The binder, an antibody Fv, covered a patch of strands and adjoining loops on a single-stranded DNA-binding protein from Alistipes. This surface mixed aromatic rings with acidic and basic side chains, beside a glycine-rich turn. All structures and binding effects described here were computed, not measured.

Target sequence: MKRITITGNLGKDAECREGQGGHKFVSFSVAYAERDTDAKDEQGNPIKEAQWADCEIYVKPENSAEGIVNLLKKGRFIYVEAYDKVEAWLDKENKPRARVIYRVTNFQV

Starting design: VH: QVQLQQSGAELMKPGASVKISCKATGYSIDDYPMEWVKQRPGHGLEWIGEIYTEPDDINYNEKFKGKATFTADTSSNTAYMQLSSLTSEDSAVYYCARGVNFKYEYRDYWGQGTSVTVSS VL: DIKMTQSPSSMYASLGERVTITCKASQDISNYLSWFQQKPGKSPKTLIYRASNREDGVPSRFSGSGSGQDYSLTISSLEYEDMGIYYCLQGHKLPLTFGSGTKLEIK

Structure prediction before any mutation:
């Protein structure tokens, strides 16, 4: 059994994109962990960097995304249940690109 | 290279059901919706509906609810449309077409068409 | 449902003529408008997407224009190979709806 749960804070306000037929995705990133970098602060402690999960909530054409977008603002703490998907495409320069996307099946703020 | 290969022509009796296949090569059916279109002489083109295998979403034109049923098998990269309770009104050419992924630029690919003839 | 009114239903034109086909939507479709060409015995082929963007491999004599409810397909100089039926399709709201088609014939 593969179960993916993610908790953390949004790095910026969620964005809604609407496509053909009124299909929508609400996109946001969750800082779920920190790790040490090689850099040090003035006290000799490692400078930390956030680890991010890129999440998307699908919204059917007949539904509004407005309520979700209004809930998901920068800094909001969120609990996410999701499955992972690799998205792959060619960019404008015809270079291959890929990323892991977490398709949200349930969330709680 | 993207191709959509449809199953062959069907001669059917009234009241029967038929299942049309649309095998995709050159891309994953998880990445784009599959659109289904009906064409009868004198009636132009009609959108039957679409299937998204991921995220899981199926949308039917109200005119075809109860008539058409969409399924897909991601392991064989094949989409299906079943037409039930066939009548002479269902005699047409049926196309599958790869729809737009709304995150990316539109690129169309149409199947070659499947002729369904319902004898009276 | 968004109704697409396509004009004309058929037309004759001479080689080298400028041809214009129009589609009017019953409401604003925000440039979610595609144009298709269908030659006898063949599958439809997309010419224009998002109102004005020419699909790869489509000759430059084809162009799309319009916004809101009113859209046009123009063939700047008609060639023999352009004979066929042309359809518009709105992609703004479900159900997706086609225009009734325009049969283009060469004199």
């Amino acid at each position: 059994m593969k179960r993916i749960t993610i908790t953390g804070n949004l790095g910026k306000d969620a964005e809604c994109r609407e496509g053909q037929g009124g299909h929508k995705f609400v996109s946001f990133s969750v800082a779920y962990a920190e790790r040490d970098t090689d850099a040090k602060d003035e006290q000799g402690n490692p400078i930390k960097e956030a680890q991010w999960a890129d999440c998307e909530i699908y919204v059917k054409p007949e539904n509004s995304a407005e309520g979700i977008v209004n809930l998901l603002k920068k800094g909001r703490f969120i609990y996410v249940e999701a499955y992972d998907k690799v998205e792959a495409w060619l960019d404008k320069e015809n270079k291959p690109r890929a990323r892991v996307i977490y398709r949200v099946t349930n969330f709680q703020v | 290279q993207v191709q959509l290969q449809q199953s062959g022509a069907e001669l059917m009796k009234p009241g029967a059901s038929v299942k049309i296949s649309c095998k995709a090569t050159g891309y994953s059916i998880d990445d784009y919706p599959m659109e289904w279109v009906k064409q009868r002489p004198g009636h132009g083109l009609e959108w039957i509906g679409e299937i998204y295998t991921e995220p899981d979403d199926i949308n039917y034109n109200e005119k075809f609810k109860g008539k058409a049923t969409f399924t897909a098998d991601t392991s064989s990269n094949t989409a299906y449309m079943q037409l039930s309770s066939l009548t002479s009104e269902d005699s047409a050419v049926y196309y599958c077409a790869r729809g737009v992924n709304f995150k990316y630029e539109y690129r169309d690919y149409w199947g070659q068409g499947t002729s369904v003839t319902v004898s009276s | 449902d968004i109704k697409m009114t396509q004009s004309p239903s058929s037309m004759y034109a001479s080689l080298g003529e400028r041809v214009t086909i129009t589609c009017k939507a019953s409401q604003d479709i925000s440039n979610y408008l595609s144009w298709f060409q269908q030659k006898p015995g063949k599958s439809p082929k997309t010419l224009i997407y998002r109102a004005s963007n020419r699909e790869d491999g489509v000759p430059s004599r084809f162009s799309g224009s319009g916004s809101g409810q009113d859209y046009s397909l123009t063939i700047s100089s008609l060639e023999y190979e352009d004979m066929g039926i042309y359809y518009c399709l709105q992609g703004h709201k479900l159900p997706l709806t086609f225009g009734s088609g325009t049969k283009l014939e060469i004199k």

HC and LC mark the antibody's heavy and light chains, each numbered sequentially rather than by an antibody scheme. Each trial modified the incumbent, the best design up to that point.

## Trial 1

HC K103->N + LC L94->M gave a far poorer predicted binder, with no reliable pose. In CDR-H3, HC K103 had formed salt bridges with target E56 and E87, which neutral asparagine could not reproduce. LC L94, in CDR-L3, had rested against target G21 and P61. Either loss could have mattered.

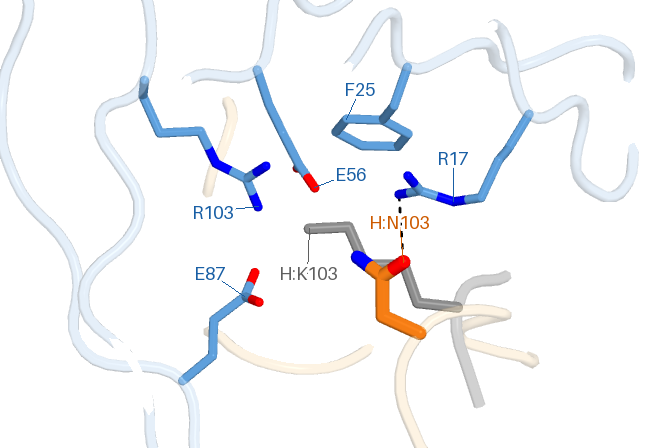
HC K103->N near target F25, E56 and E87, with the old side chain gray, the new one orange and target residues blue. The close-ups each come from a single predicted structure, whose polar contacts are dashed; the text goes by what most predictions agree on, which may be fewer bonds.

## Trial 2

HC V100->H + LC Y32->W was predicted to be beneficial and became the incumbent. The CDR-H3 histidine lay against target Q20, as valine had, and the CDR-L1 tryptophan took over tyrosine's contacts with target G19 and Q20. The partners were unchanged, though the broader rings may have covered the turn better.

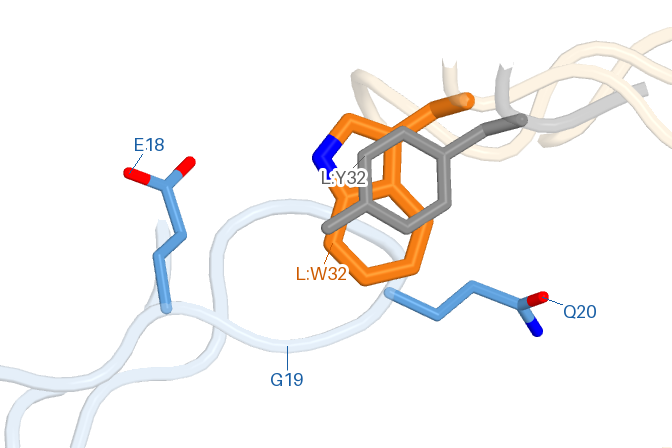
LC Y32->W beside target E18, G19 and Q20.

## Trial 3

HC P33->I + HC F102->R made binding less likely, by the model. The CDR-H1 isoleucine added contact with target H23. The CDR-H3 arginine left target G19, stayed on F25 and paired with E56, but approached the like-charged target R103. Meanwhile HC K103 lost its own bridge to E56, so one charge pair merely replaced another.

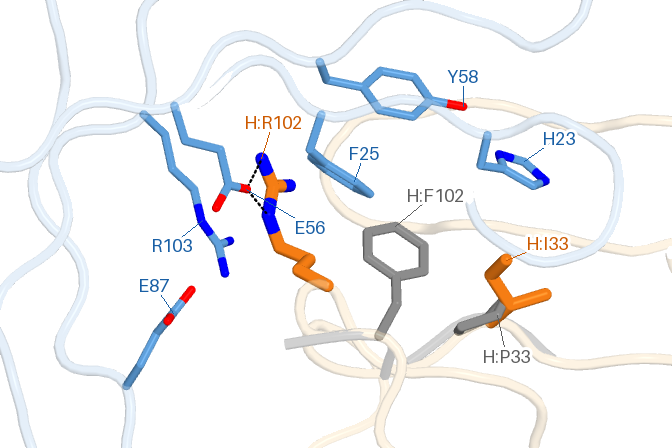
HC F102->R + HC P33->I near target H23, F25 and E56, with the old binder overlaid on the new pose.

## Trial 4

HC Y52->R + HC D57->E, both in CDR-H2, was predicted to be strongly deleterious. The model could not place this variant confidently. HC Y52 had leaned on target H23, and HC D57 had hydrogen-bonded to target Y58. Losing the ring or lengthening the acid may have spoiled that fit.

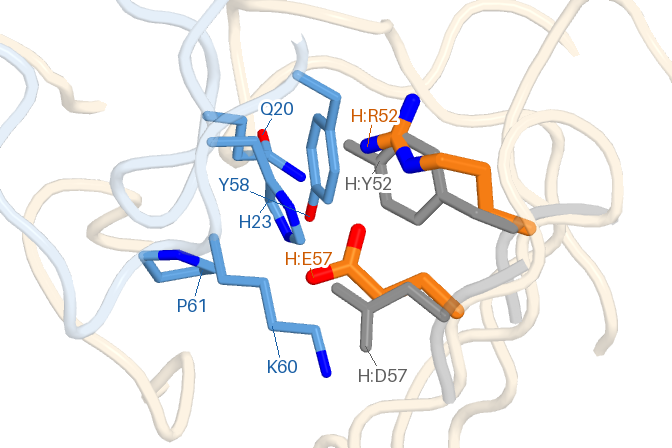
HC D57->E + HC Y52->R near target H23, Y58 and K60, with the variant overlaid on the earlier pose.

## Trial 5

With HC E54->L + HC Y104->V, the design was much less likely to bind, by the model, and had no dependable pose. In CDR-H2, HC E54 had hydrogen-bonded to target Y83 and formed salt bridges with target K85 and R103. In CDR-H3, HC Y104 had hydrogen-bonded to target E87 and touched W89. Neither aliphatic replacement could supply those polar bonds.

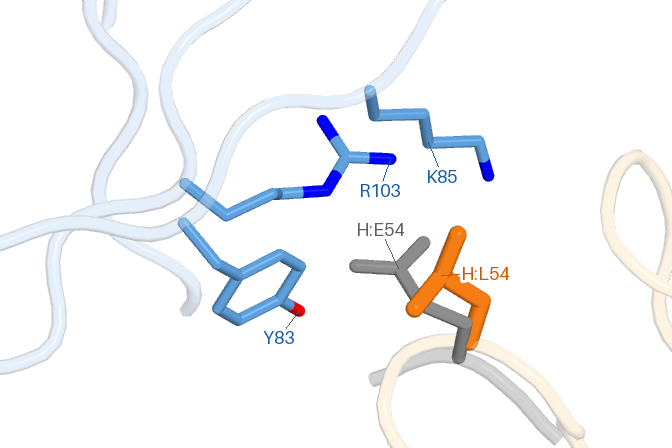
HC E54->L among target Y83, K85 and R103, with the variant overlaid on the earlier pose.

## Trial 6

HC D30->T + HC K103->S produced a poorer predicted binder. CDR-H1 lost a backbone hydrogen bond to target K85, and the short serine gave up lysine's bridges to target E56 and E87. HC E54 also slipped from target Y83 and R103. Leaving the acidic pair without a positive partner plausibly contributed.

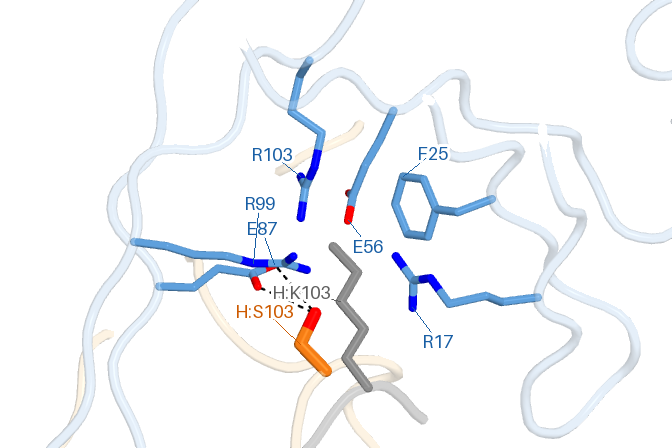
HC K103->S near target F25, E56 and E87.

## Trial 7

HC P55->F + HC F102->R yielded a better predicted binder, which replaced the incumbent. The CDR-H2 phenylalanine kept proline's contacts with target F25 and Y58 and also reached target R103, while HC Y52 gained contact with Y58. The arginine only grazed target E18 and G19. Since it had also appeared in the poorer variant of trial 3, the enlarged aromatic cluster was the likelier explanation.

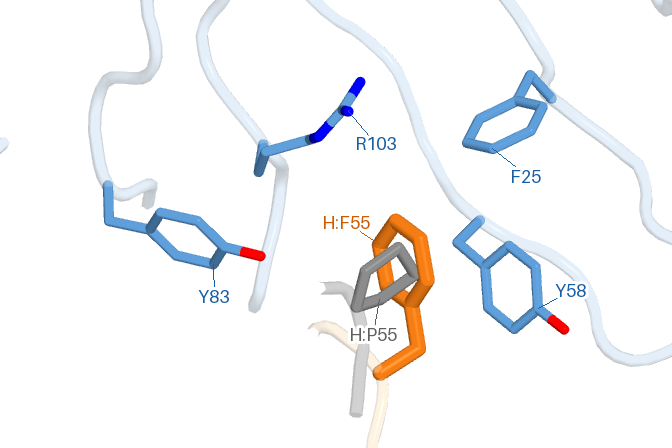
HC P55->F among target F25, Y58 and R103.

## Trial 8

HC H100->S + HC K103->S was predicted to be neutral, so the incumbent stayed. Serine, like histidine, only brushed target Q20. The lysine's salt bridges disappeared again, but HC R102 now paired with target E87. This neighboring positive charge, absent in trial 6, may have compensated.

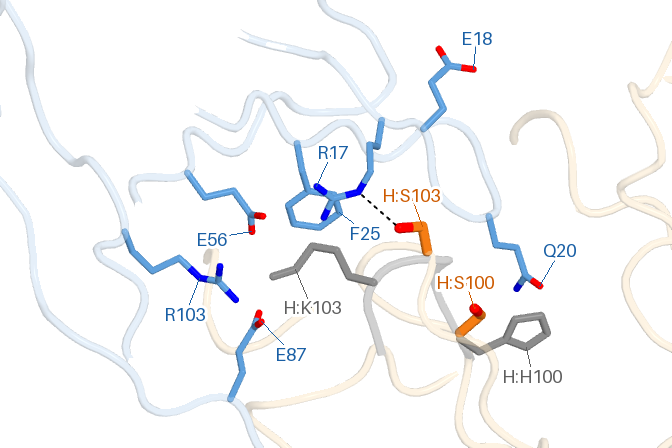
HC K103->S + HC H100->S near target Q20, E56 and E87.

## Trial 9

The model rated HC E35->P + HC E54->Q less likely to bind. Glutamine hydrogen-bonded to target Y83 and R103 but lost glutamate's salt bridges with target K85 and R103, although HC D30 picked up K85. Charge therefore seemed valuable here. However, proline at HC 35, a CDR-H1 position with little target contact, could also have distorted the antibody.

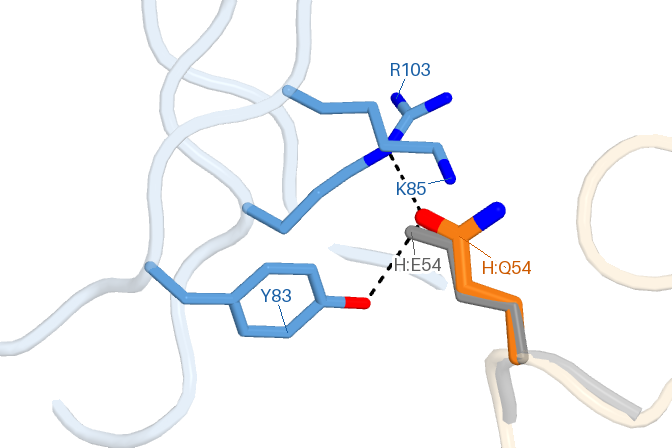
HC E54->Q beside target Y83, K85 and R103.

## Trial 10

A far poorer predicted binder resulted from HC Y52->E + HC F55->A. The two CDR-H2 rings had together covered target H23, F25, Y58 and R103, whereas neither replacement held a lasting contact. HC D57 also left target K60. A small acid and a methyl group apparently could not fill this largely aromatic patch.

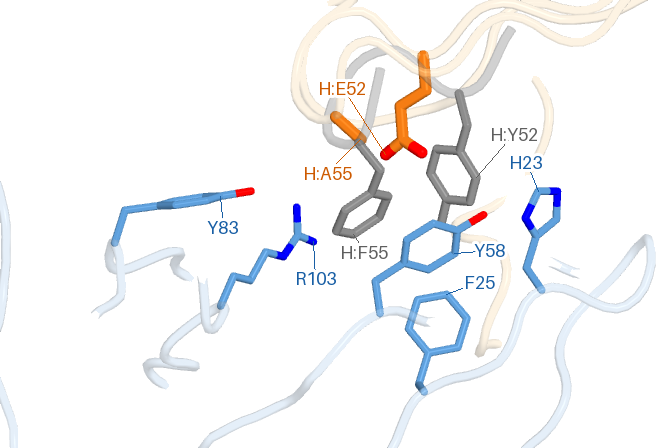
HC F55->A + HC Y52->E near target H23, F25 and Y58.

## Trial 11

HC H100->Y + LC H92->T left predicted binding about the same, and neither was kept. Tyrosine lost histidine's faint contact with target Q20. In CDR-L3, threonine only skimmed target G21 and G22, where histidine had made a backbone hydrogen bond to G22. These contacts seemed dispensable.

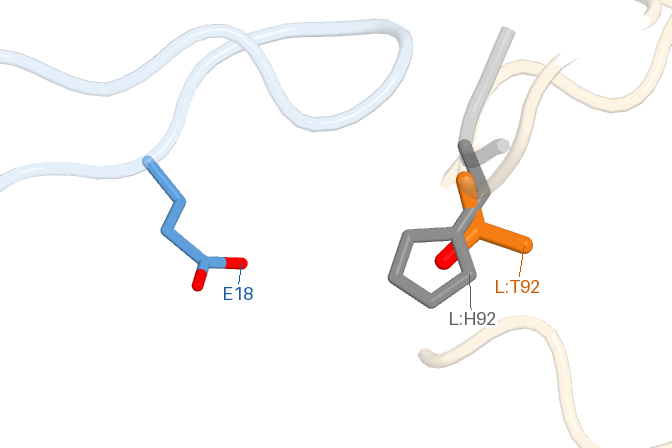
LC H92->T with target E18.

## Trial 12

HC D30->F + HC D31->L, both in CDR-H1, was predicted to be deleterious. Phenylalanine gained contact with target Y83, and leucine lay against target K85, but the salt bridge from HC D31 to K85 vanished. HC Y52 also lost target Y58. Hydrophobic contact appeared a poor exchange for charge pairing at this edge.

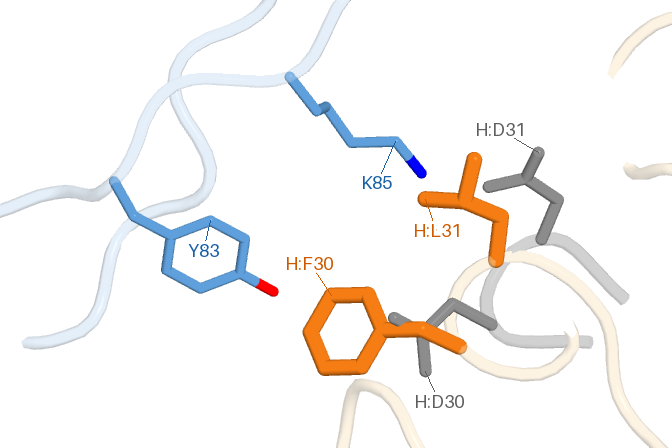
HC D31->L + HC D30->F beside target Y83 and K85.

## Trial 13

By the model, HC Y52->K + HC F55->L made binding far less likely. Lysine touched and hydrogen-bonded to target H23 but lost Y58, while leucine kept Y58 but missed target F25 and R103. HC K103 also lost target E56, though HC R102 gained E87. Even sizeable side chains seemed unable to stand in for the two flat rings.

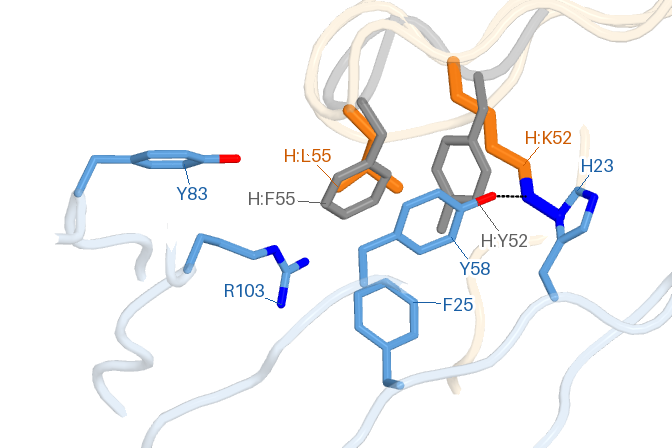
HC F55->L + HC Y52->K near target H23, F25 and Y58.

## Trial 14

HC Y52->T + HC D57->T led to a poorer predicted binder. Both threonines made only glancing contacts, giving up tyrosine's fit against target H23 and Y58 and aspartate's hydrogen bond to Y58. Removing the acid near target E62 should have eased repulsion, but apparently not enough to compensate.

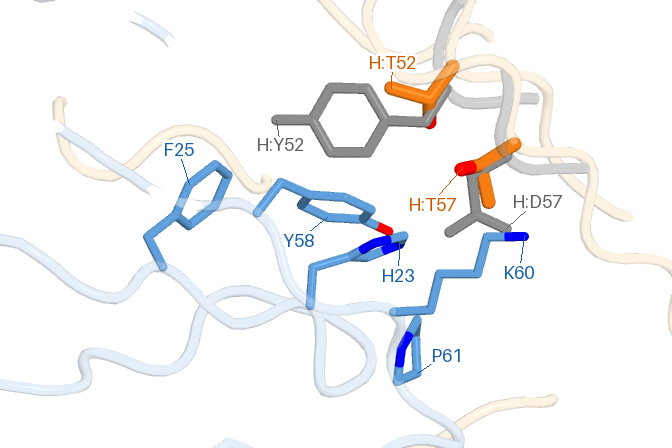
HC D57->T + HC Y52->T near target H23, Y58 and K60.

## Trial 15

The predicted effect of HC H100->G + LC H92->F was neutral, and the incumbent remained. Glycine stayed loosely beside target Q20, while phenylalanine lost the backbone bond to target G22. Alongside trials 8 and 11, this suggested that neither position demanded a particular side chain.

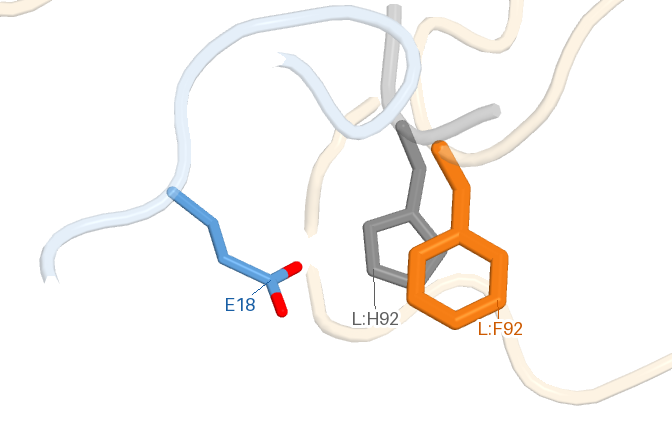
LC H92->F with target E18.

## Trial 16

HC N101->P + HC K103->P was predicted to be beneficial and became the incumbent. HC P101 lightly touched target E18, G19 and H23, as well as F25, which asparagine had grazed. HC P103 abandoned lysine's salt bridges and settled against target R17 and E18. HC H100 gained a backbone hydrogen bond to target Q20, and HC R102 now bridged target E56 and E87. The prolines may have stiffened CDR-H3 in a suitable shape while arginine supplied the charge.

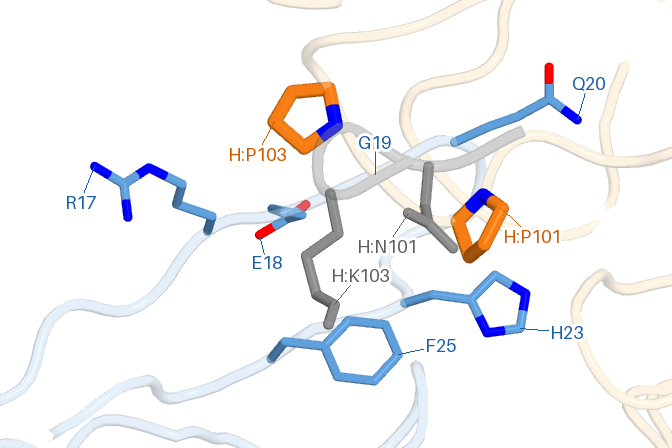
HC K103->P + HC N101->P near target R17, E18 and F25, with the old binder overlaid on the new pose.

## What the predictions favored

The best design, a far better predicted binder than the start and with a confidently modelled interface, carried HC P55->F + HC V100->H + HC N101->P + HC F102->R + HC K103->P + LC Y32->W.

Final design: VH: QVQLQQSGAELMKPGASVKISCKATGYSIDDYPMEWVKQRPGHGLEWIGEIYTEFDDINYNEKFKGKATFTADTSSNTAYMQLSSLTSEDSAVYYCARGHPRPYEYRDYWGQGTSVTVSS VL: DIKMTQSPSSMYASLGERVTITCKASQDISNWLSWFQQKPGKSPKTLIYRASNREDGVPSRFSGSGSGQDYSLTISSLEYEDMGIYYCLQGHKLPLTFGSGTKLEIK

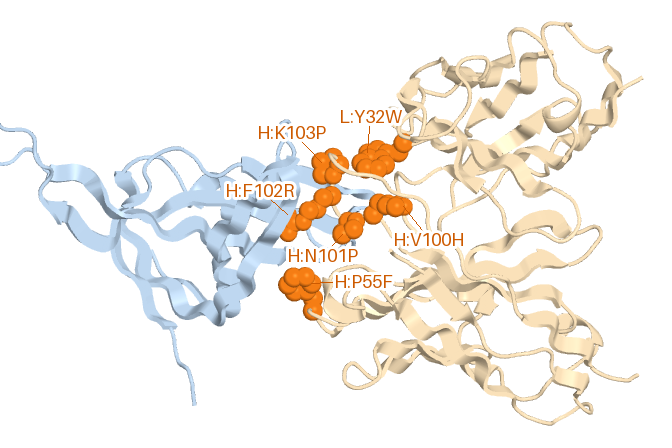
The final complex, with the target pale blue, the binder pale orange and side chains differing from the start as orange spheres.

Because replacements came in pairs, preferences at single positions remained inferences. The predictions favored aromatic rings at HC 52 and 55 against target H23, F25 and Y58, with HC D57 hydrogen-bonding to Y58. They favored acids at HC 31 and 54 for target K85 and R103, and a positive side chain at HC 102 or 103 for target E56 and E87. With arginine at HC 102, flanking prolines suited CDR-H3. A broad ring at LC 32 suited target G19 and Q20, while HC 100 and LC 92 tolerated variety. The changes to avoid were stripping the CDR-H2 rings, neutralizing the acids facing target K85, and leaving target E56 and E87 without a positive partner.